# A nanobody on the surface of a bacterial glutaredoxin domain

Let us begin with the surface that the binder covered. The target was a bacterial glutaredoxin domain-containing protein, and the site had two neighboring parts. One was the start of a helix, with exposed tyrosine, arginine and leucine side chains. The other was a group of loops offering nonpolar patches and backbone available for hydrogen bonds.

The target sequence: MTQPKQYIIYSTPTCGYCRLLKDWLTEQGVAFENVDVAMDPKRGQEMIQKTGQMGVPVSLITLADNREEIILGFDQRRIAALLGLPR

The starting nanobody, 122 residues long: QVQLQESGGGLVQAGGSLRLSCAVSGSSVSRYIMDWYRQAPGKQRELVASLFRDGTTLYADSVKGRFTITRDNAKNTVYLQMNSLKPEDTAVYYCHANLSAGGFVLLGSGYWGQGTQVTVSS

Modelled complex:
């Protein structure tokens, strides 16, 4: 398992996939910053500007080699591959 | 427009059981992530259970093994079976629906019911 330099999750409290993602990352020992876009309109606009869409969750990941990856939705398989996590 | 109507709340003795219903109108229940939330006096509203379109379920730790969320597509209704009830389960219970697609939900797409009171006495 490789810890990212930064892992930001854009989410809302009523988002089922956001809960699944956060629970899974917690179980895997991956640290992340949660951004509640329902409570923070500026960060919600930031998400929309970066991704061109209004869906949550959005993972913004800075890898150990400084590459930035944006993953839309609860794409567990792709996130696991990026971080070297088991499925 | 989608509307959610909860029913089945009431007063019950500790250790007892209740079944809550959430009737959905205006759309098929099968298109949504369906949730139950609850809010006790003086506390924040909290998630109780979620049922995803593919049948995946998620429960708050405080209710695991005691509560079961299910869906009946023919009746367009979601249920919360609550067993082994405790006084701390006393709350207004709310049904919630989010339209889901591709592993995410769109901002602003949620619907709420008006709530049903559950009271668990000693």
């Amino acid at each position: 398992m490789t810890q990212p330099k930064q892992y930001i999750i854009y989410s809302t409290p009523t988002c089922g996939y956001c809960r699944l993602l956060k629970d899974w990352l917690t179980e895997q020992g991956v640290a992340f910053e949660n951004v509640d876009v329902a409570m923070d309109p500026k960060r919600g606009q930031e998400m929309i500007q970066k991704t061109g869409q209004m869906g949550v969750p959005v993972s913004l990941i800075t890898l150990a080699d400084n590459r930035e990856e944006i993953i839309l939705g609860f794409d567990q398989r792709r996130i696991a591959a990026l971080l070297g996590l088991p499925r | 427009q989608v509307q959610l109507q909860e029913s089945g709340g009431g007063l019950v003795q500790a250790g007892g059981s209740l079944r809550l219903s959430c009737a959905v109108s205006g759309s098929s229940v099968s298109r949504y992530i369906m949730d139950w939330y609850r809010q006790a006096p003086g506390k924040q509203r909290e998630l109780v259970a979620s049922l995803f379109r593919d049948g995946t379920t998620l429960y708050a730790d405080s209710v695991k093994g005691r509560f079961t969320i299910t869906r009946d597509n023919a009746k367009n209704t979601v249920y919360l079976q609550m067993n082994s009830l405790k006084p701390e389960d006393t709350a207004v219970y709310y049904c919630h629906a989010n339209l889901s697609a591709g592993g995410f939900v769109l901002l602003g797409s949620g619907y709420w019911g008006q709530g049903t009171q559950v009271t668990v006495s000693s």

Numbering runs sequentially along each chain and follows no antibody scheme. Every structure and every shift in binding was computed, and none was checked by experiment.

In the starting model, the binder's Ile33, Leu47, Phe52 and Leu58 covered the helix around target Tyr17, Arg19 and Leu20. Its third binding loop, CDR3, ran along the target's loops, pairing backbone to backbone with Met54, Val56 and Phe74. Each step altered the best design so far, which we will call the parent sequence.

## CDR3 along the target's loops

Scoring Phe104→Met suggested better binding to the target. The phenylalanine had rested against target Gly55, Val56 and Gly73, and methionine kept those neighbors while also reaching Leu72. A flexible nonpolar chain probably followed this surface more closely than a rigid ring could. Met104 was carried forward.

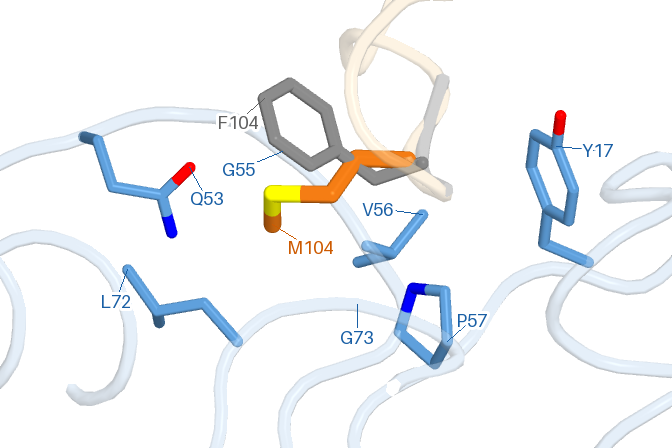
Phe104→Met near target Gly55, Val56, Leu72 and Gly73, with the old side chain gray, the new one orange and target residues blue. Each close-up shows one of several predicted models, with close polar atoms joined by dashes; a bond that most other predictions lack is treated as absent in the text.

Ser100→Arg, within CDR3, was predicted to disfavor binding strongly. Serine had only grazed target Tyr17, and with arginine the complex could not be modelled reliably. A long, charged chain may have been hard to accommodate, but there were no contacts to confirm that. Serine stayed.

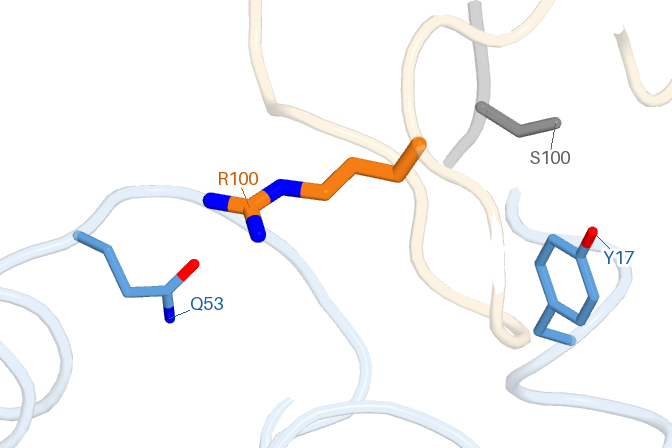
Ser100→Arg beside target Tyr17 and Gln53.

The Val105→Pro variant showed greatly reduced predicted binding. Valine had touched target Cys15 while its backbone hydrogen-bonded to that of Val56. The variant gave no dependable structure, but proline lacks an amide hydrogen and restricts the backbone, so it plausibly disrupted that pairing. The change was dropped.

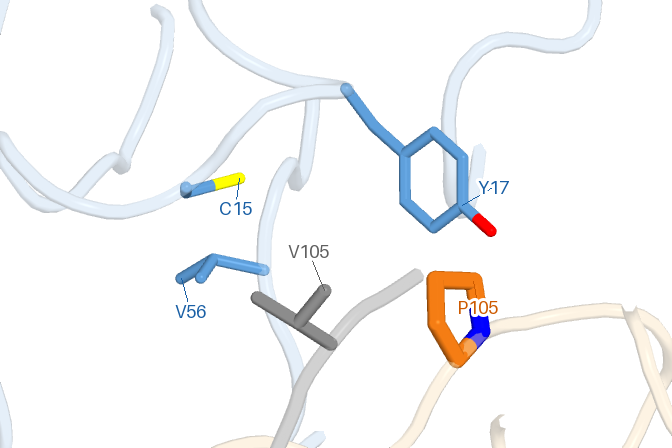
Val105→Pro with target Cys15, Tyr17 and Val56.

## The helix and the loop leading into it

The Ile33→Val variant was set against the parent sequence, and its computed binding was superior. Both side chains met target Tyr17 from CDR1. Elsewhere, binder Leu106 gained contact with target Met54, while binder Tyr37 lost a hydrogen bond to target Arg19. These shifts did not clearly explain the gain. Val33 joined the parent sequence.

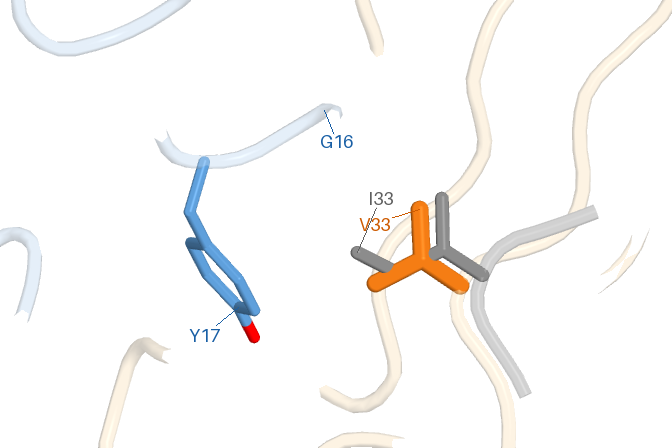
Ile33→Val next to target Gly16 and Tyr17.

Carrying Phe52→Ile, the modelled complex appeared far less stable than that of the parent sequence. This CDR2 ring had spanned target Gly16, Tyr17 and Leu20, whereas isoleucine missed Gly16. Binder Thr56 picked up target Leu20, but binder Leu106 left target Met54. A flat ring probably suited the helix where glycine left its backbone exposed, and Phe52 remained.

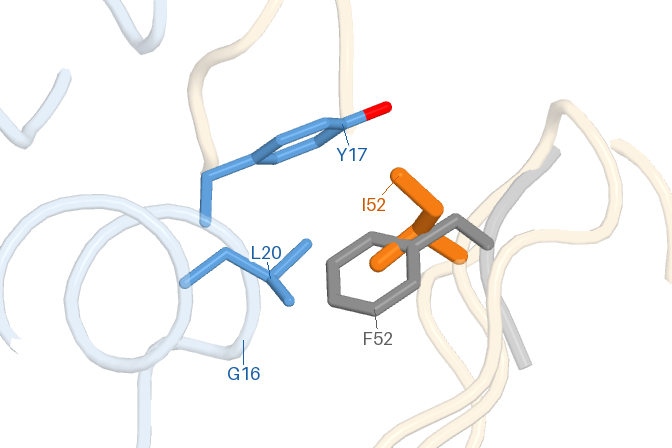
Phe52→Ile against target Gly16, Tyr17 and Leu20.

Scoring Asn98→His suggested much poorer binding. The CDR3 asparagine had lightly brushed target Thr14 and Cys15, and histidine made a hydrogen bond to the Thr14 backbone. Binder Ser100 also settled against target Tyr17, while binder Leu106 lost target Met54. Fitting the larger ring may have cost more than the new bond returned. Asparagine was kept.

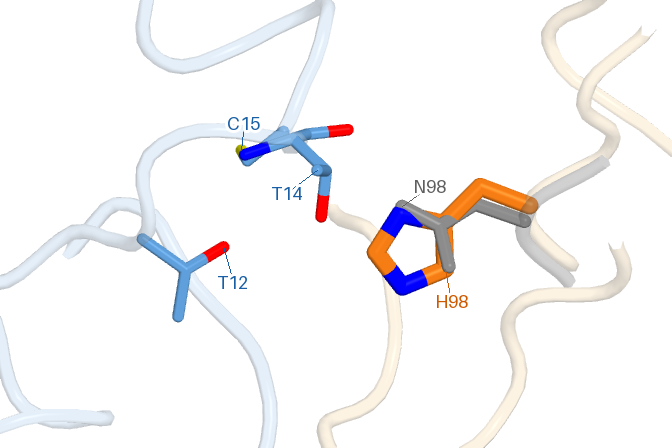
Asn98→His near target Thr12, Thr14 and Cys15.

Phe52→Tyr/Gly102→Glu, within CDR2 and CDR3, heavily disfavored predicted binding. Phe52 had covered the helix, and Gly102 had skimmed target Leu72 and Gly73. No trustworthy arrangement emerged for the variant. Either the added hydroxyl or a charged residue replacing flexible glycine could have been responsible, and neither was retained.

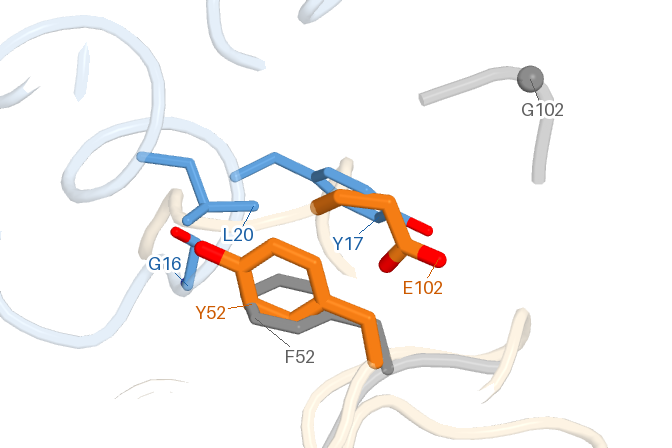
The Phe52→Tyr/Gly102→Glu variant laid onto the parent's pose, with target Gly16, Tyr17 and Leu20.

The Leu58→Arg variant showed improved binding in the prediction. In CDR2, leucine had lain against target Arg19 and Leu20. Arginine kept the Leu20 contact and formed a salt bridge with target Asp23. Meanwhile, target Arg19 gained a salt bridge with binder Asp35 and hydrogen bonds with binder Tyr37 and Ser50. The benefit may therefore have come from a wider polar network around this charged side of the helix. Arg58 was adopted.

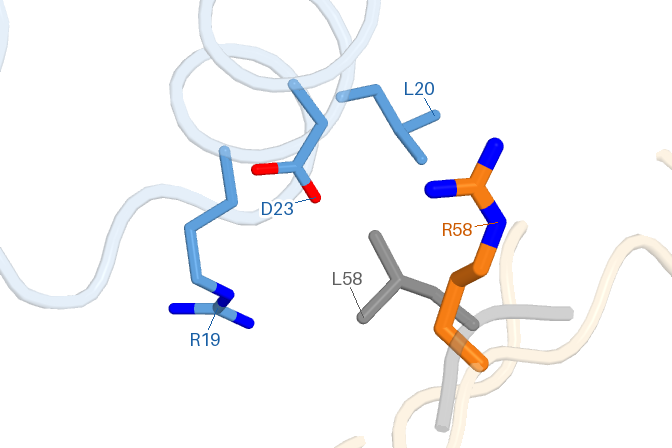
Leu58→Arg alongside target Arg19, Leu20 and Asp23.

## Around the target's Thr14, Cys15 and Val56

When Arg58→Trp/Val105→Leu was compared with the parent sequence, its computed binding was far inferior. Arg58 had engaged target Leu20 and Asp23, and Val105 had met target Cys15 and Val56. The variant could not be placed with any certainty. Tryptophan could offer no salt bridge, and leucine may have crowded the backbone pairing, but their effects were inseparable. Both were discarded.

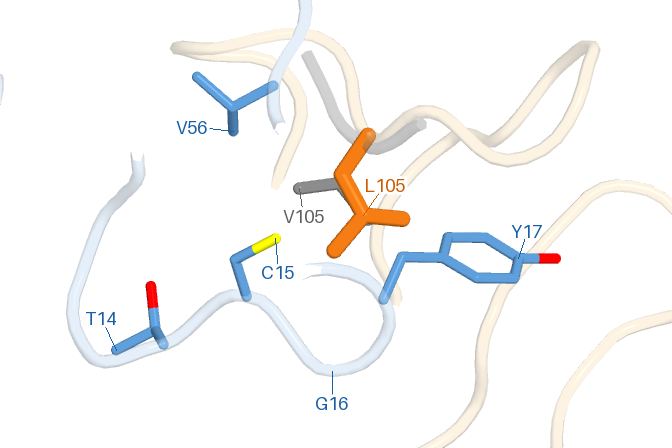
Val105→Leu among target Thr14, Cys15, Tyr17 and Val56.

With His96→Phe, the modelled complex appeared about as stable as before. At the base of CDR3, histidine had by now only a glancing contact with target Thr14, and phenylalanine sat against it more fully. That closer contact brought no evident advantage, so histidine stayed.

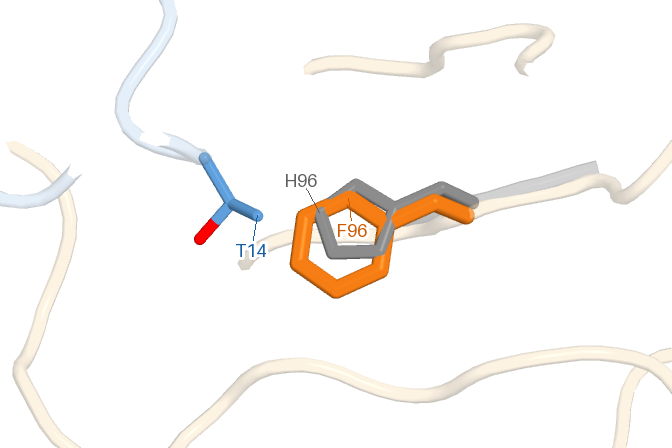
His96→Phe beside target Thr14.

Scoring Phe52→Val/Val105→Tyr suggested far poorer binding. Val52 lost target Gly16, just as isoleucine had. Tyr105 kept target Cys15 and the backbone bond, and also leaned on Val56. Binder Asn98 gained a hydrogen bond to the target's Thr14 backbone, but binder Arg58 moved from target Leu20 to Arg19, bringing positive charges together. The lost ring, the added bulk and the repulsion could each have contributed, and the pair was set aside.

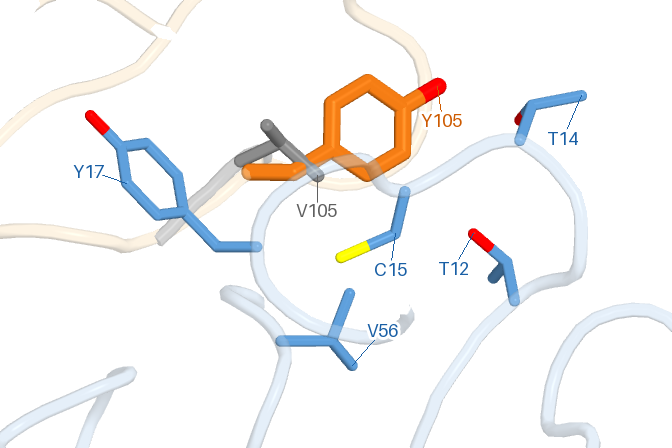
Val105→Tyr with target Thr14, Cys15, Tyr17 and Val56.

Leu107→Met, within CDR3, was predicted to disfavor binding. Leucine had nestled among target Val37, Met54 and Val56, with a backbone hydrogen bond to Met54. Methionine preserved all of this and extended to target Met47 and Ile48, so contacts alone did not explain the decline. Immobilizing a more flexible chain may have carried a cost. Leucine remained.

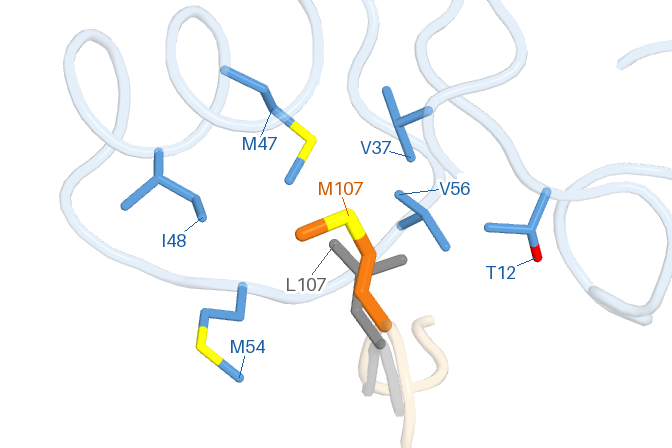
Leu107→Met among target Val37, Met47, Ile48, Met54 and Val56.

## Around the target's Tyr17 and the neighboring loops

The Arg53→Pro/Gly110→Glu variant showed improved predicted binding. Position 53, in CDR2, made only faint contact with target Tyr17 before and after. In CDR3, Gly110 had no lasting partner, whereas glutamate hydrogen-bonded to target Thr14. Binder Trp112 also came against Thr14, and binder Met104 reached target Gln53. The new bond may have helped, and proline may have steadied its loop, but neither change was tested alone. Both were carried forward.

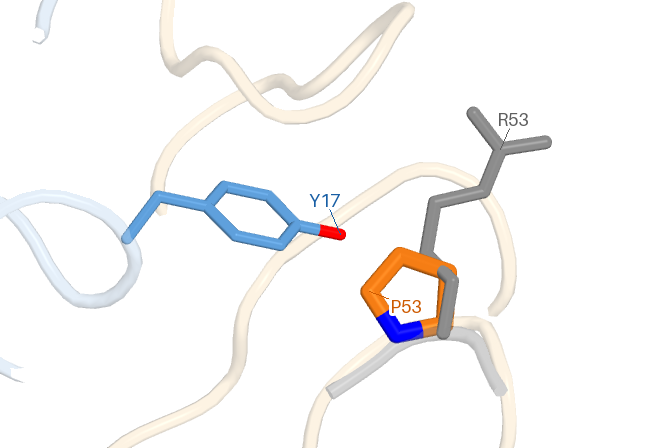
Arg53→Pro near target Tyr17.

Set against that parent sequence, Val33→Phe/Met104→Phe was markedly inferior in computed binding. Phe33 touched target Gly16 as well as Tyr17, while binder Phe52 lost both, as though the rings competed for one patch. Phe104 gave up target Gln53 and Leu72, although binder His96 gained target Thr14. The result agreed with the earlier steps at both positions without dividing the blame, and Val33 and Met104 stayed.

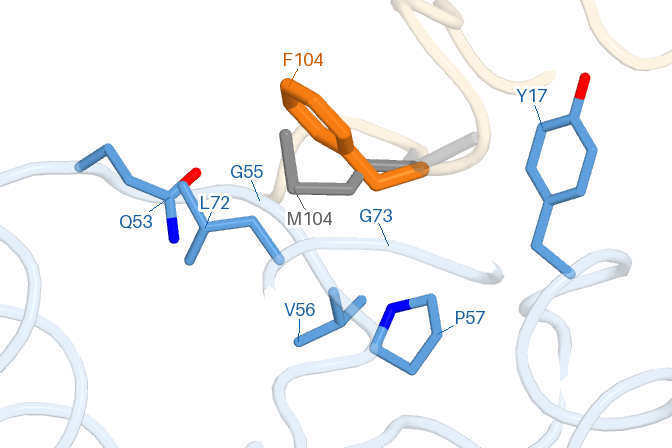
Met104→Phe with target Gln53, Gly55, Val56, Leu72 and Gly73.

Carrying Pro53→Leu/Ser100→Ala, the predicted complex appeared about as stable as the parent's. Both positions stayed at the fringe of target Tyr17. This suggested that neither the proline ring nor the serine hydroxyl was essential, unless their effects cancelled. The parent sequence was left as it was.

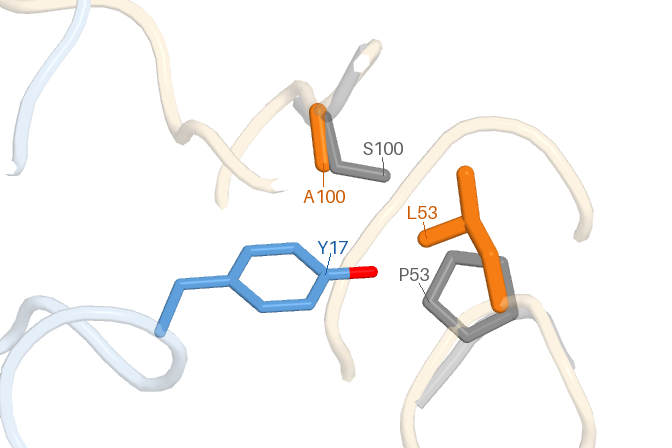
Pro53→Leu/Ser100→Ala around target Tyr17.

## CDR3 beside the target's Met54

Scoring Leu107→Val suggested essentially unchanged binding. Valine kept target Val37 and Val56 and the backbone bond to Met54, while trading side-chain contact with Met54 for Thr12. Binder His96 also closed on target Thr14. A smaller branched residue apparently served about equally well, and Leu107 was retained.

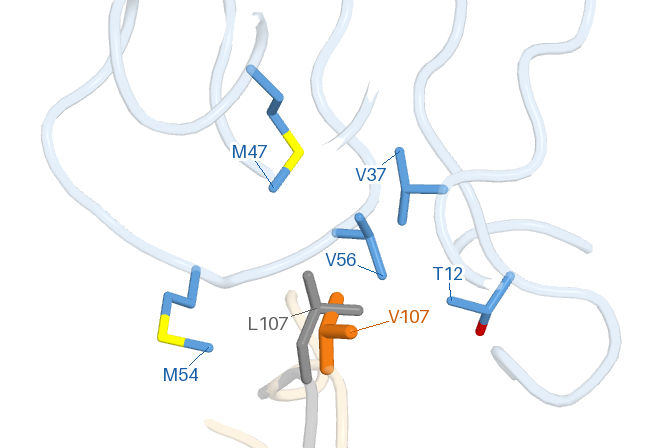
Leu107→Val among target Thr12, Val37, Met54 and Val56.

Leu106→Ile, next door in CDR3, had a roughly neutral influence on predicted binding. Either side chain only skirted target Met54 and Gly55, which may explain why the branching mattered little. A new hydrogen bond from binder Ser100 to target Tyr17 brought no clear gain, and leucine stayed.

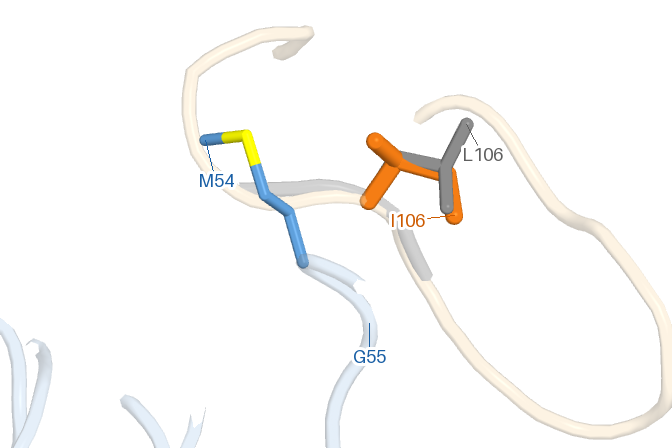
Leu106→Ile beside target Met54 and Gly55.

## The interface as a whole

The best design carried Ile33→Val/Arg53→Pro/Leu58→Arg/Phe104→Met/Gly110→Glu. Its predicted binding was far better than that of the starting nanobody, and its interface was modelled with confidence.

Its sequence: QVQLQESGGGLVQAGGSLRLSCAVSGSSVSRYVMDWYRQAPGKQRELVASLFPDGTTRYADSVKGRFTITRDNAKNTVYLQMNSLKPEDTAVYYCHANLSAGGMVLLGSEYWGQGTQVTVSS

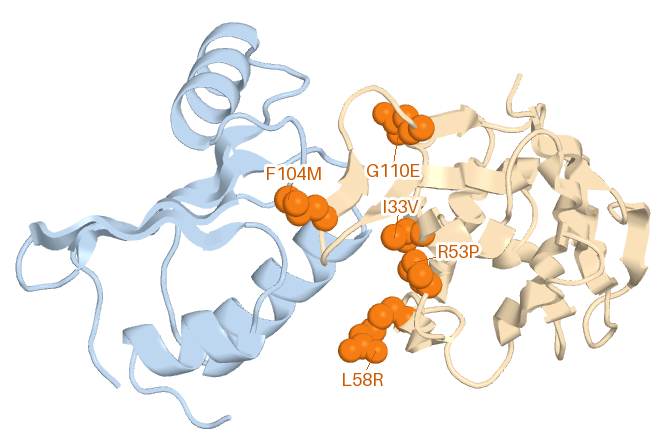
The whole final complex, with the target pale blue, the binder pale orange and the side chains that differ from the start as orange spheres.

So what did this target want from a binder? Along its loops, the predictions favored backbone pairing from binder Gly103, Val105 and Leu107 to target Phe74, Val56 and Met54, respectively. Nonpolar side chains accompanied that pairing: flexible methionine at 104, compact valine at 105, and branched leucine or valine at 107.

On the helix, they favored phenylalanine at binder position 52 with a small valine beside it at 33. Arginine was preferred to leucine at 58, with binder Asp35, Tyr37 and Ser50 supplying polar partners for target Arg19. That network persisted in the final model, although the salt bridge to target Asp23 did not. Target Thr14 was met by binder Trp112 and Glu110, the latter favored only as part of a paired change.

The predictions argued against isoleucine at 52, proline at 105, methionine at 107, and the bulkier histidine at 98 or arginine at 100. Larger residues at 33 and 105 also fared badly, though only in pairs. Above all, they favored side chains that fitted their surroundings, since added contacts did not reliably improve predicted binding.